# Tuning a nanobody against a DUF7344 domain-containing protein

The starting design was a 113-residue nanobody, numbered here sequentially along its chain and set against a DUF7344 domain-containing protein from Halomicroarcula laminariae. All structures and outcomes described here were computed, and none was measured.

Target: MTDQAIGYGPLFSVLAHPRRRALVVLLAIAPEGSLDLATAAHVLAVLEDGSGVSTKQVRNVRTSLKRSHQAPLQTADIVEYGTSRLERGPRFGAAVRAIAHAAEKPQTQQ

Starting nanobody: EVQLVESGGGVVQPGGSLRLSCVASRISKGLLLVAWYRQTPGNQRDWLATILFGNIIGYADSVKGRFTVSRDNAKNTVYLQMNSLRPEDTALYYCRDGIYDYWGQGTLVTVSS

Co-folded model of the target and the binder:
């Protein structure tokens, strides 16, 4: 059996965190399919908090990308962590489709 | 607090066209993953289309060939072009940020003779 995803269920669990979804989207639009970790942290901080983010806010996001998000994303083969760069993993395409599929569900505004 | 704002709704005759717009009110960027929905009274919001940055992800079968989603990067605006409108397209139309789950207030489209 190949390593291709059979379904999207396990990916939804990992991608429930909005920061992980945002990172996947950033890698999807990155010109070479990779991002410098420091750049990813800065862009994510801006996406979350708006322009004018502090160096502390960027540093906090950078730390979380390593300490909180690396293991789930790598174990699910969505993102590969290099020394200073993030790369698309073997199941990256499935992760993008899972994010898009979650948007297809009917929603109730709270 | 971030809000999305839909605009471009109105009253049109069957066979007519409208273009809806979606912008973010407070974030200088955003709208990287946007989905359009519509809602009729007493029902859930039905998905219509999804766009990831400039790449169209998909359409609901009910609107394929009639609706087109697109993005203007310079204006950071997402559009829903609705052609060949039918009375059953009458609804409140919403855009949603699929990364952070922000919603707009909706824009009303009425298709009637």
């Amino acid at each position: 059996m190949t390593d291709q995803a059979i379904g999207y269920g396990p990916l939804f669990s990992v991608l429930a965190h909005p920061r992980r979804r945002a990172l996947v989207v950033l890698l999807a639009i990155a010109p070479e399919g990779s991002l410098d970790l420091a750049t990813a942290a800065h862009v994510l901080a801006v996406l979350e908090d708006g322009s004018g983010v502090s160096t502390k806010q960027v540093r906090n996001v950078r730390t979380s990308l390593k300490r909180s998000h690396q293991a789930p994303l790598q174990t699910a083969d969505i993102v590969e962590y290099g020394t200073s760069r993030l790369e698309r993993g073997p199941r990256f395409g499935a992760a993008v489709r899972a994010i898009a599929h979650a948007a297809e569900k009917p929603q109730t505004q709270q | 607090e971030v809000q999305l704002v839909e605009s471009g709704g109105g009253v049109v005759q069957p066979g007519g066209s409208l273009r809806l717009s979606c912008v973010a009110s407070r974030i200088s960027k955003g709208l990287l993953l946007v989905a359009w929905y519509r809602q009729t009274p007493g029902n859930q919001r039905d998905w219509l289309a999804t766009i990831l940055f400039g790449n169209i992800i998909g359409y609901a079968d009910s609107v394929k060939g009639r609706f087109t989603v697109s993005r203007d990067n310079a204006k950071n605006t997402v559009y829903l072009q609705m052609n060949s409108l039918r009375p059953e397209d009458t609804a409140l139309y919403y855009c949603r940020d699929g990364i952070y789950d922000y919603w707009g207030q909706g824009t009303l489209v009425t298709v009637s003779s």

The nanobody's CDR3 lay against the target helix carrying Pro18, Arg21, Ala22 and Val25, while CDR1 reached target Leu47 and CDR2 met target Ile29 and Ala100. Framework residues covered the target's last helix and tail, from Ala103 to Gln109.

Each round applied substitutions to the reference, the best design up to that point.

## Round 1: Lys29Met/Ile99Glu/Tyr100Trp

This trio was predicted to destabilize the complex severely. In the reference, CDR1 Lys29 hydrogen-bonded to the backbone of target Leu47. In CDR3, Ile99 rested on target Ala22 and Val25, and Tyr100 on target Pro18, Leu47 and Glu48. The variant had no reliable pose, possibly in part because glutamate put a charge against a nonpolar patch.

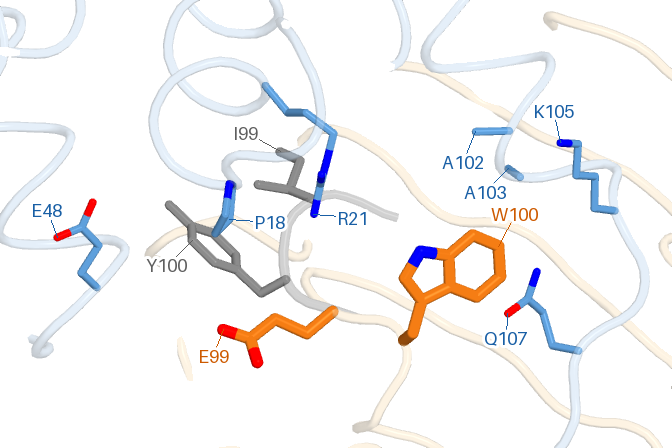
Tyr100Trp and Ile99Glu are overlaid on the reference pose near target Pro18, Arg21 and Glu48, with old side chains gray, new ones orange and target residues blue. These views use one predicted model apiece and draw its polar contacts as dashes; the text counts only contacts that most of the models share.

## Round 2: Ile27Val/Ile99Phe

The predicted effect of this pair was strongly negative. CDR1 Ile27 had only grazed target Leu47, whereas Ile99 had both packed on the helix and made a backbone hydrogen bond to target Arg21. No dependable pose emerged, perhaps because a rigid ring fitted that spot poorly.

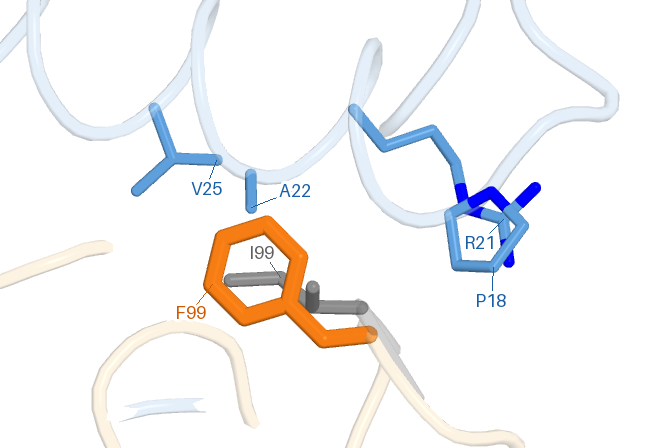
Ile99Phe is overlaid on the reference pose beside target Arg21, Ala22 and Val25.

## Round 3: Lys29Met/Tyr100Leu

A large destabilization was predicted for these substitutions. Both original residues had contacted target Leu47, and their replacements could make no comparable side-chain hydrogen bonds. With the binder's placement now uncertain, neither change could be singled out.

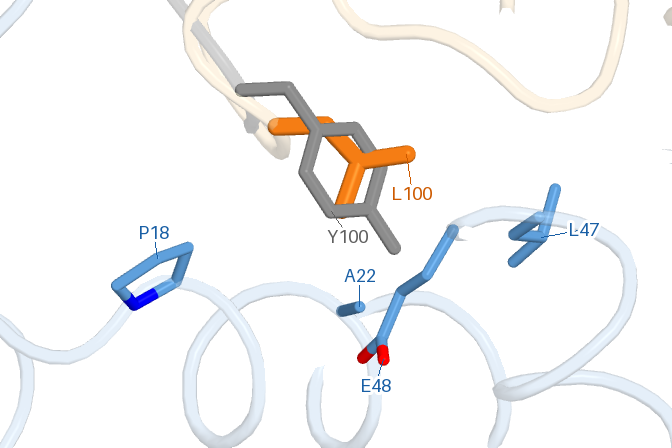
Tyr100Leu appears with target Pro18, Ala22, Leu47 and Glu48.

## Round 4: Ser28Asn/Leu33Pro/Gly98Gln

Here the predicted effect was negative. The pose shifted: CDR1 position 33 moved from target Ile99 to Val25, and position 28 lost its faint touch on target Ser51. CDR3 Gln98 hydrogen-bonded to target Arg21 and the backbone of target Ile99 and Ala100. However, binder Lys29 let go of target Leu47 and binder Leu32 left Val25, which may have outweighed the gains.

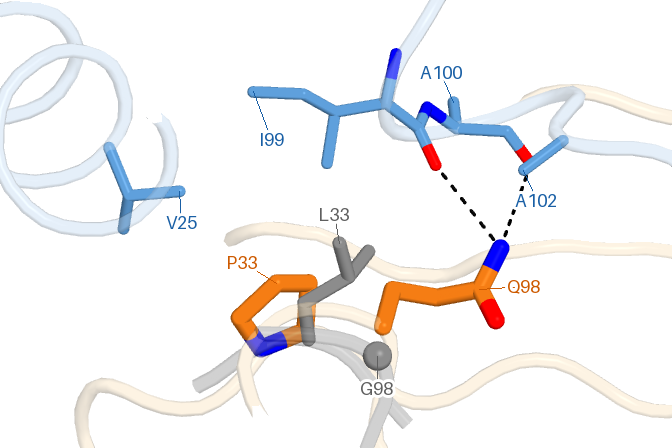
Gly98Gln and Leu33Pro are shown with target Val25, Ile99 and Ala100.

## Round 5: Leu33Ile/Gly98Ala

Together these were predicted to destabilize the complex. Ile33 kept target Ile99 and added Val25, while Ala98 only brushed target Arg21 and Ala103. The cost may have lain farther away, where framework Tyr37, Gln44 and Trp103 lost their packing on target Pro106 and Gln107.

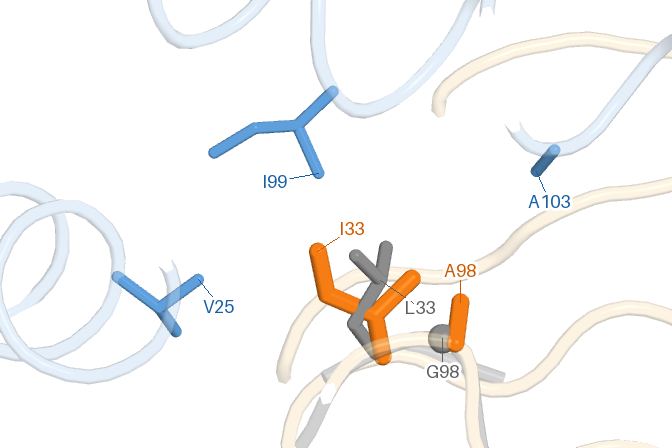
Leu33Ile and Gly98Ala appear beside target Val25, Ile99 and Ala103.

## Round 6: Ala35Gly/Phe53Val/Ile57Val

The predicted effect was sharply negative. CDR2 Phe53 had covered target Ile29, Ile57 had met target Ala100, and CDR1 Ala35 had skimmed target Ala103. All three replacements were smaller, so lost nonpolar surface could explain why the variant found no convincing pose.

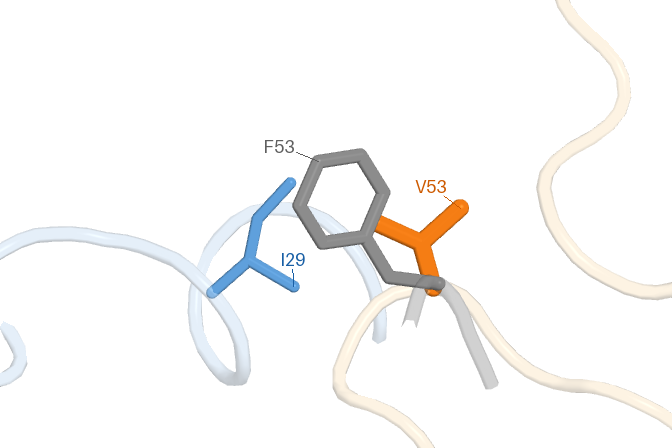
Phe53Val is shown next to target Ile29.

## Round 7: Lys29Arg/Ile57Val/Tyr100Ile

This combination was predicted to destabilize the complex greatly. Arginine preserved the charge beside target Leu47, but valine shortened the side chain facing target Ala100, and isoleucine removed the ring from target Pro18. The resulting pose was too uncertain to reveal which mattered.

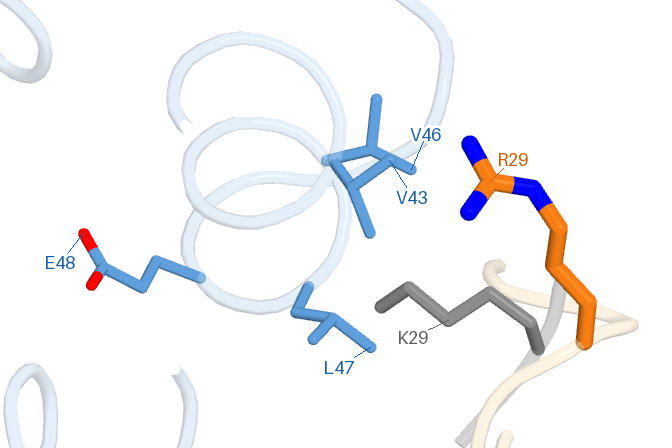
Lys29Arg appears with target Val46, Leu47 and Glu48.

## Round 8: Ile99Leu/Tyr100Asn

For this CDR3 pair, the predicted effect was large and negative. Leucine altered the branching against target Ala22 and Val25, while asparagine offered little nonpolar surface to target Pro18 and Leu47. The binder could no longer be placed reliably.

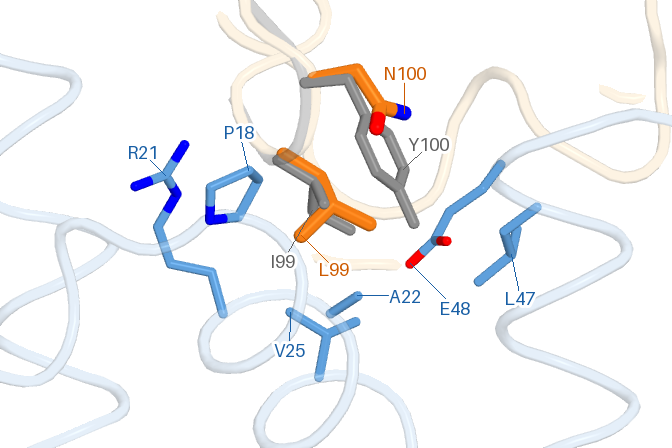
Ile99Leu and Tyr100Asn are overlaid on the reference pose near target Pro18, Ala22, Val25 and Leu47.

## Round 9: Lys29Phe/Tyr100Asp

Severe destabilization was predicted here. Phenylalanine could not reproduce the lysine's hydrogen bond to target Leu47, and aspartate brought a negative charge to a position adjoining target Glu48. Repulsion may have contributed to the absence of a settled pose.

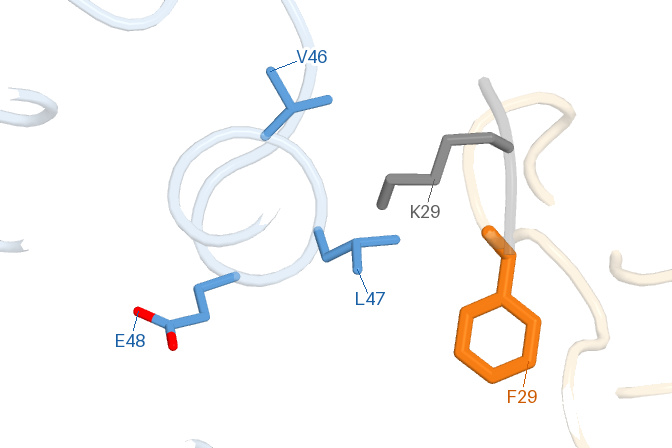
Lys29Phe is shown beside target Val46, Leu47 and Glu48.

## Round 10: Tyr100Trp/Asp101Asn

These changes had a strongly negative predicted effect. CDR3 Asp101 had formed a salt bridge with target Arg21, which neutral asparagine could not maintain, and tryptophan added bulk near target Pro18. No trustworthy pose remained, though tryptophan's presence in round 1 cautioned against blaming the lost charge alone.

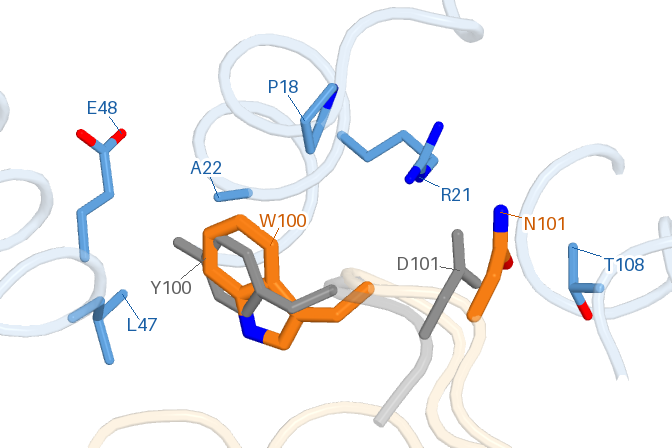
Tyr100Trp and Asp101Asn appear with target Pro18, Arg21 and Glu48.

## Round 11: Leu32Gly/Gly58Asn/Tyr100Met

This set was predicted to stabilize the complex and became the reference. Locally, packing shrank: CDR1 Gly32 scarcely reached target Val25, and Met100 retained only target Glu48. CDR2 Asn58 added a light touch on target Glu104.

Elsewhere, binder Arg26 gained a hydrogen bond to the target Asp49 backbone, and binder Phe53 settled on target Val25 and Ala28. Binder Lys29 lost its hydrogen bond, and Leu52 and Ile57 lost packing. These trades did not clearly explain the gain.

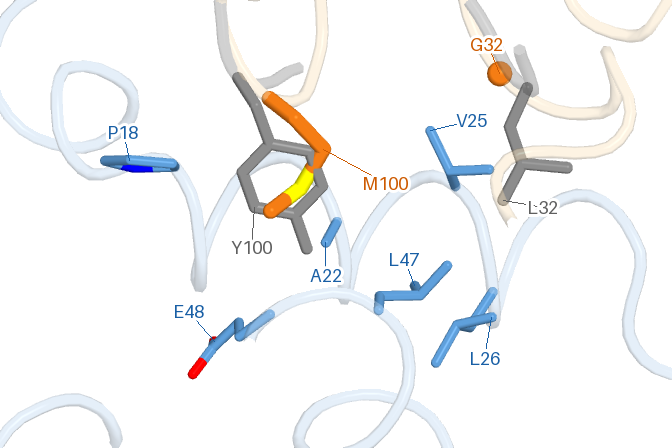
Tyr100Met and Leu32Gly are shown with target Pro18, Val25, Leu47 and Glu48.

## Round 12: Leu33Ala/Gly98Gln/Met100Asp

Against the new reference, the predicted effect was heavily negative. The binder adopted a different pose, with position 33 leaving target Ala100 and barely reaching Ala28. Position 98 traded target Arg21 for hydrogen bonds to Ala28 and Arg88, and position 100 left target Glu48 for a salt bridge with Arg97. The new polar contacts apparently did not compensate for the old arrangement.

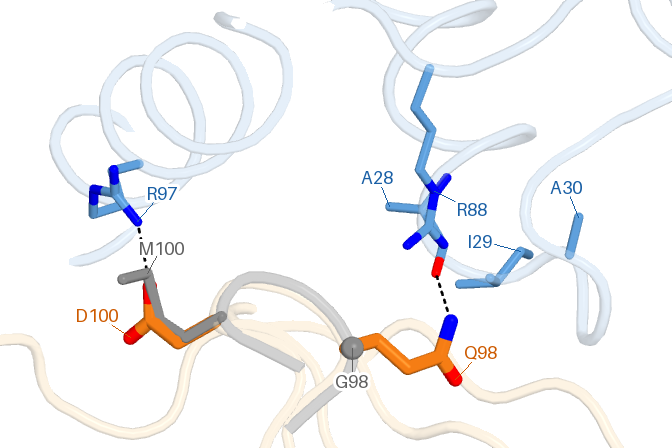
Gly98Gln and Met100Asp appear near target Ala28, Arg88 and Arg97, with the old binder overlaid on the new pose.

## Round 13: Gly32Ile/Gly54Leu/Gly98Leu

The three were predicted to destabilize the complex. Ile32 restored packing on target Val25, and Leu98 reached target Ala103 while keeping the backbone hydrogen bond to Arg21. CDR2 Leu54, like the glycine before it, made no lasting contact, and binder Ile99 stopped packing on target Arg21. The contacts left the decline largely unexplained.

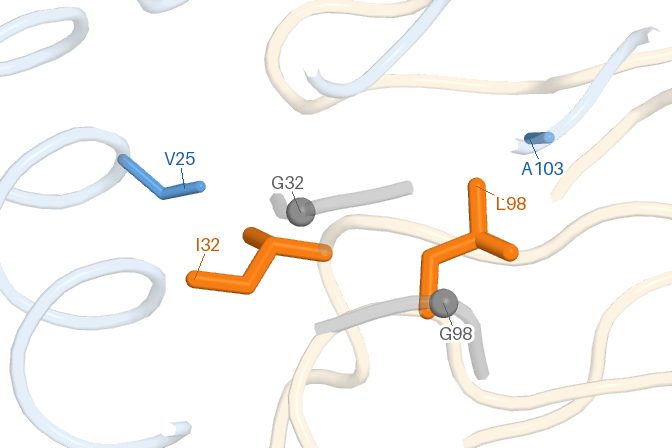
Gly98Leu and Gly32Ile are shown beside target Val25 and Ala103.

## Round 14: Ile99Leu/Met100Asp/Asp101Gly

A steep loss of stability was predicted for this run of CDR3 substitutions. It reshaped the side chain on target Ala22 and Val25, put an acid at the position facing target Glu48, and removed the salt bridge partner of target Arg21. Any of these could have left the binder without a well-defined pose.

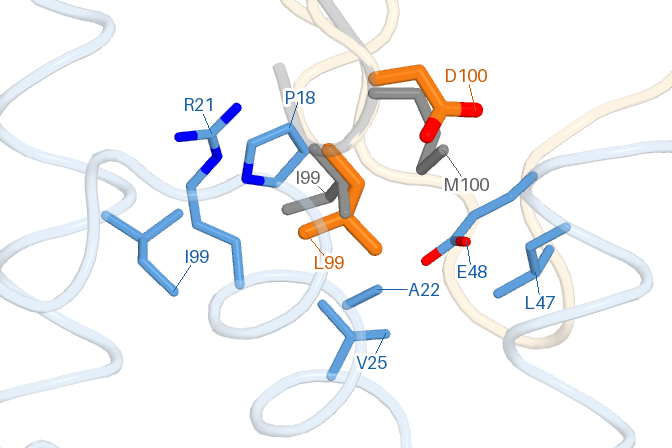
Ile99Leu and Met100Asp are overlaid on the reference pose near target Arg21, Val25 and Glu48.

## Round 15: Gly32Ile/Gly98Leu/Met100Tyr

The predicted effect was positive, and this variant replaced the reference. Ile32 packed on target Val25 and Leu47, Leu98 added target Ala103, and the restored Tyr100 again spanned target Pro18, Leu47 and Glu48. Binder Lys29 hydrogen-bonded to the backbone of target Leu47 and Glu48, and binder Ser28 met target Gly50, although Phe53 lost packing.

Round 13 had also contained Ile32 and Leu98, so the difference lay in restoring Tyr100, keeping Gly54, or both.

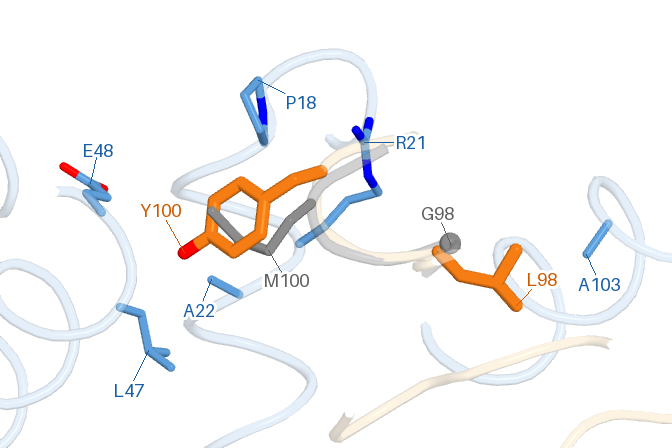
Met100Tyr and Gly98Leu appear with target Pro18, Leu47, Glu48 and Ala103.

## Round 16: Lys29Tyr/Gly30Arg

This CDR1 pair was predicted to stabilize the complex further and was kept. Tyr29 packed on target Leu47 in place of the lysine's hydrogen bonds, while Arg30 just reached Leu47, where glycine had made no steady contact. Binder Arg26 switched from the backbone of target Asp49 to that of Val46 and Leu47, perhaps taking over the anchoring role. Binder Tyr100 exchanged target Leu47 for Ala22, and Ser28 left target Gly50.

Every earlier substitution at position 29 had accompanied the loss of Tyr100, so those rounds had never shown lysine to be essential.

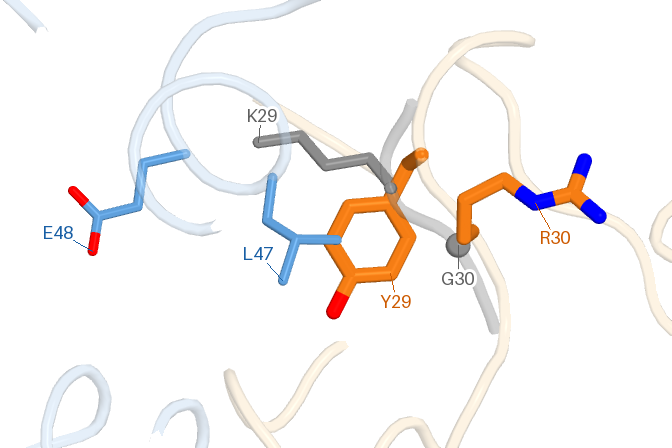
Lys29Tyr and Gly30Arg are shown beside target Leu47 and Glu48.

## The final design

The round 16 variant was the best overall, with a confidently modelled interface and a large predicted gain in stability over the start. Its net changes were Lys29Tyr/Gly30Arg/Leu32Ile/Gly58Asn/Gly98Leu.

Final nanobody: EVQLVESGGGVVQPGGSLRLSCVASRISYRLILVAWYRQTPGNQRDWLATILFGNIINYADSVKGRFTVSRDNAKNTVYLQMNSLRPEDTALYYCRDLIYDYWGQGTLVTVSS

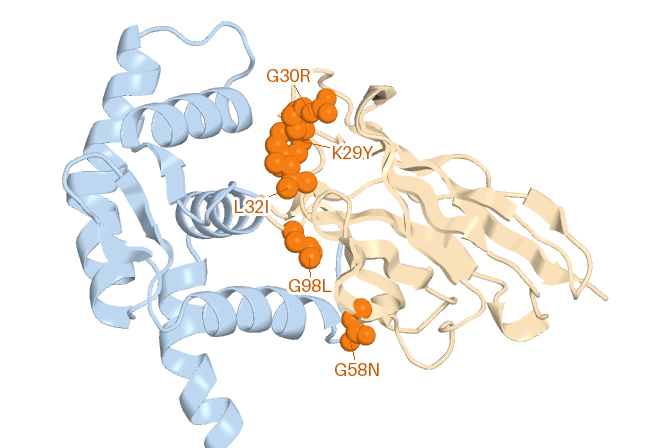
The whole final complex is shown with the target pale blue, the binder pale orange and side chains that differ from the start as orange spheres.

## What this target wants from a binder

The predictions favored a CDR3 with nonpolar side chains and one well-placed acid. Leu98 and Ile99 offered backbone hydrogen bonds to target Arg21, with Leu98 packing on target Ala103 and Ile99 on target Ala22 and Val25. Asp101 supplied the salt bridge to target Arg21. Tyr100 covered target Pro18 and Ala22 and hydrogen-bonded to Glu48, although methionine also served in one setting.

Around this core, the favored design placed aliphatic Ile32 and Leu33 on target Val25, aromatic Tyr29 on target Leu47, and hydrophobic Leu52 and Phe53 on target Ile29. Binder Arg26 donated hydrogen bonds to the target backbone at Val46 and Leu47. Binder Tyr37, Gln44, Arg45, Trp47, Arg96 and Trp103 held the target's stretch from Ala103 to Gln109.

The predictions disfavored variants that replaced binder Ile99 or Asp101, shrank CDR2's hydrophobic residues, or put aspartate at position 100. Since substitutions always came in groups, these are warnings about combinations rather than verdicts on single residues.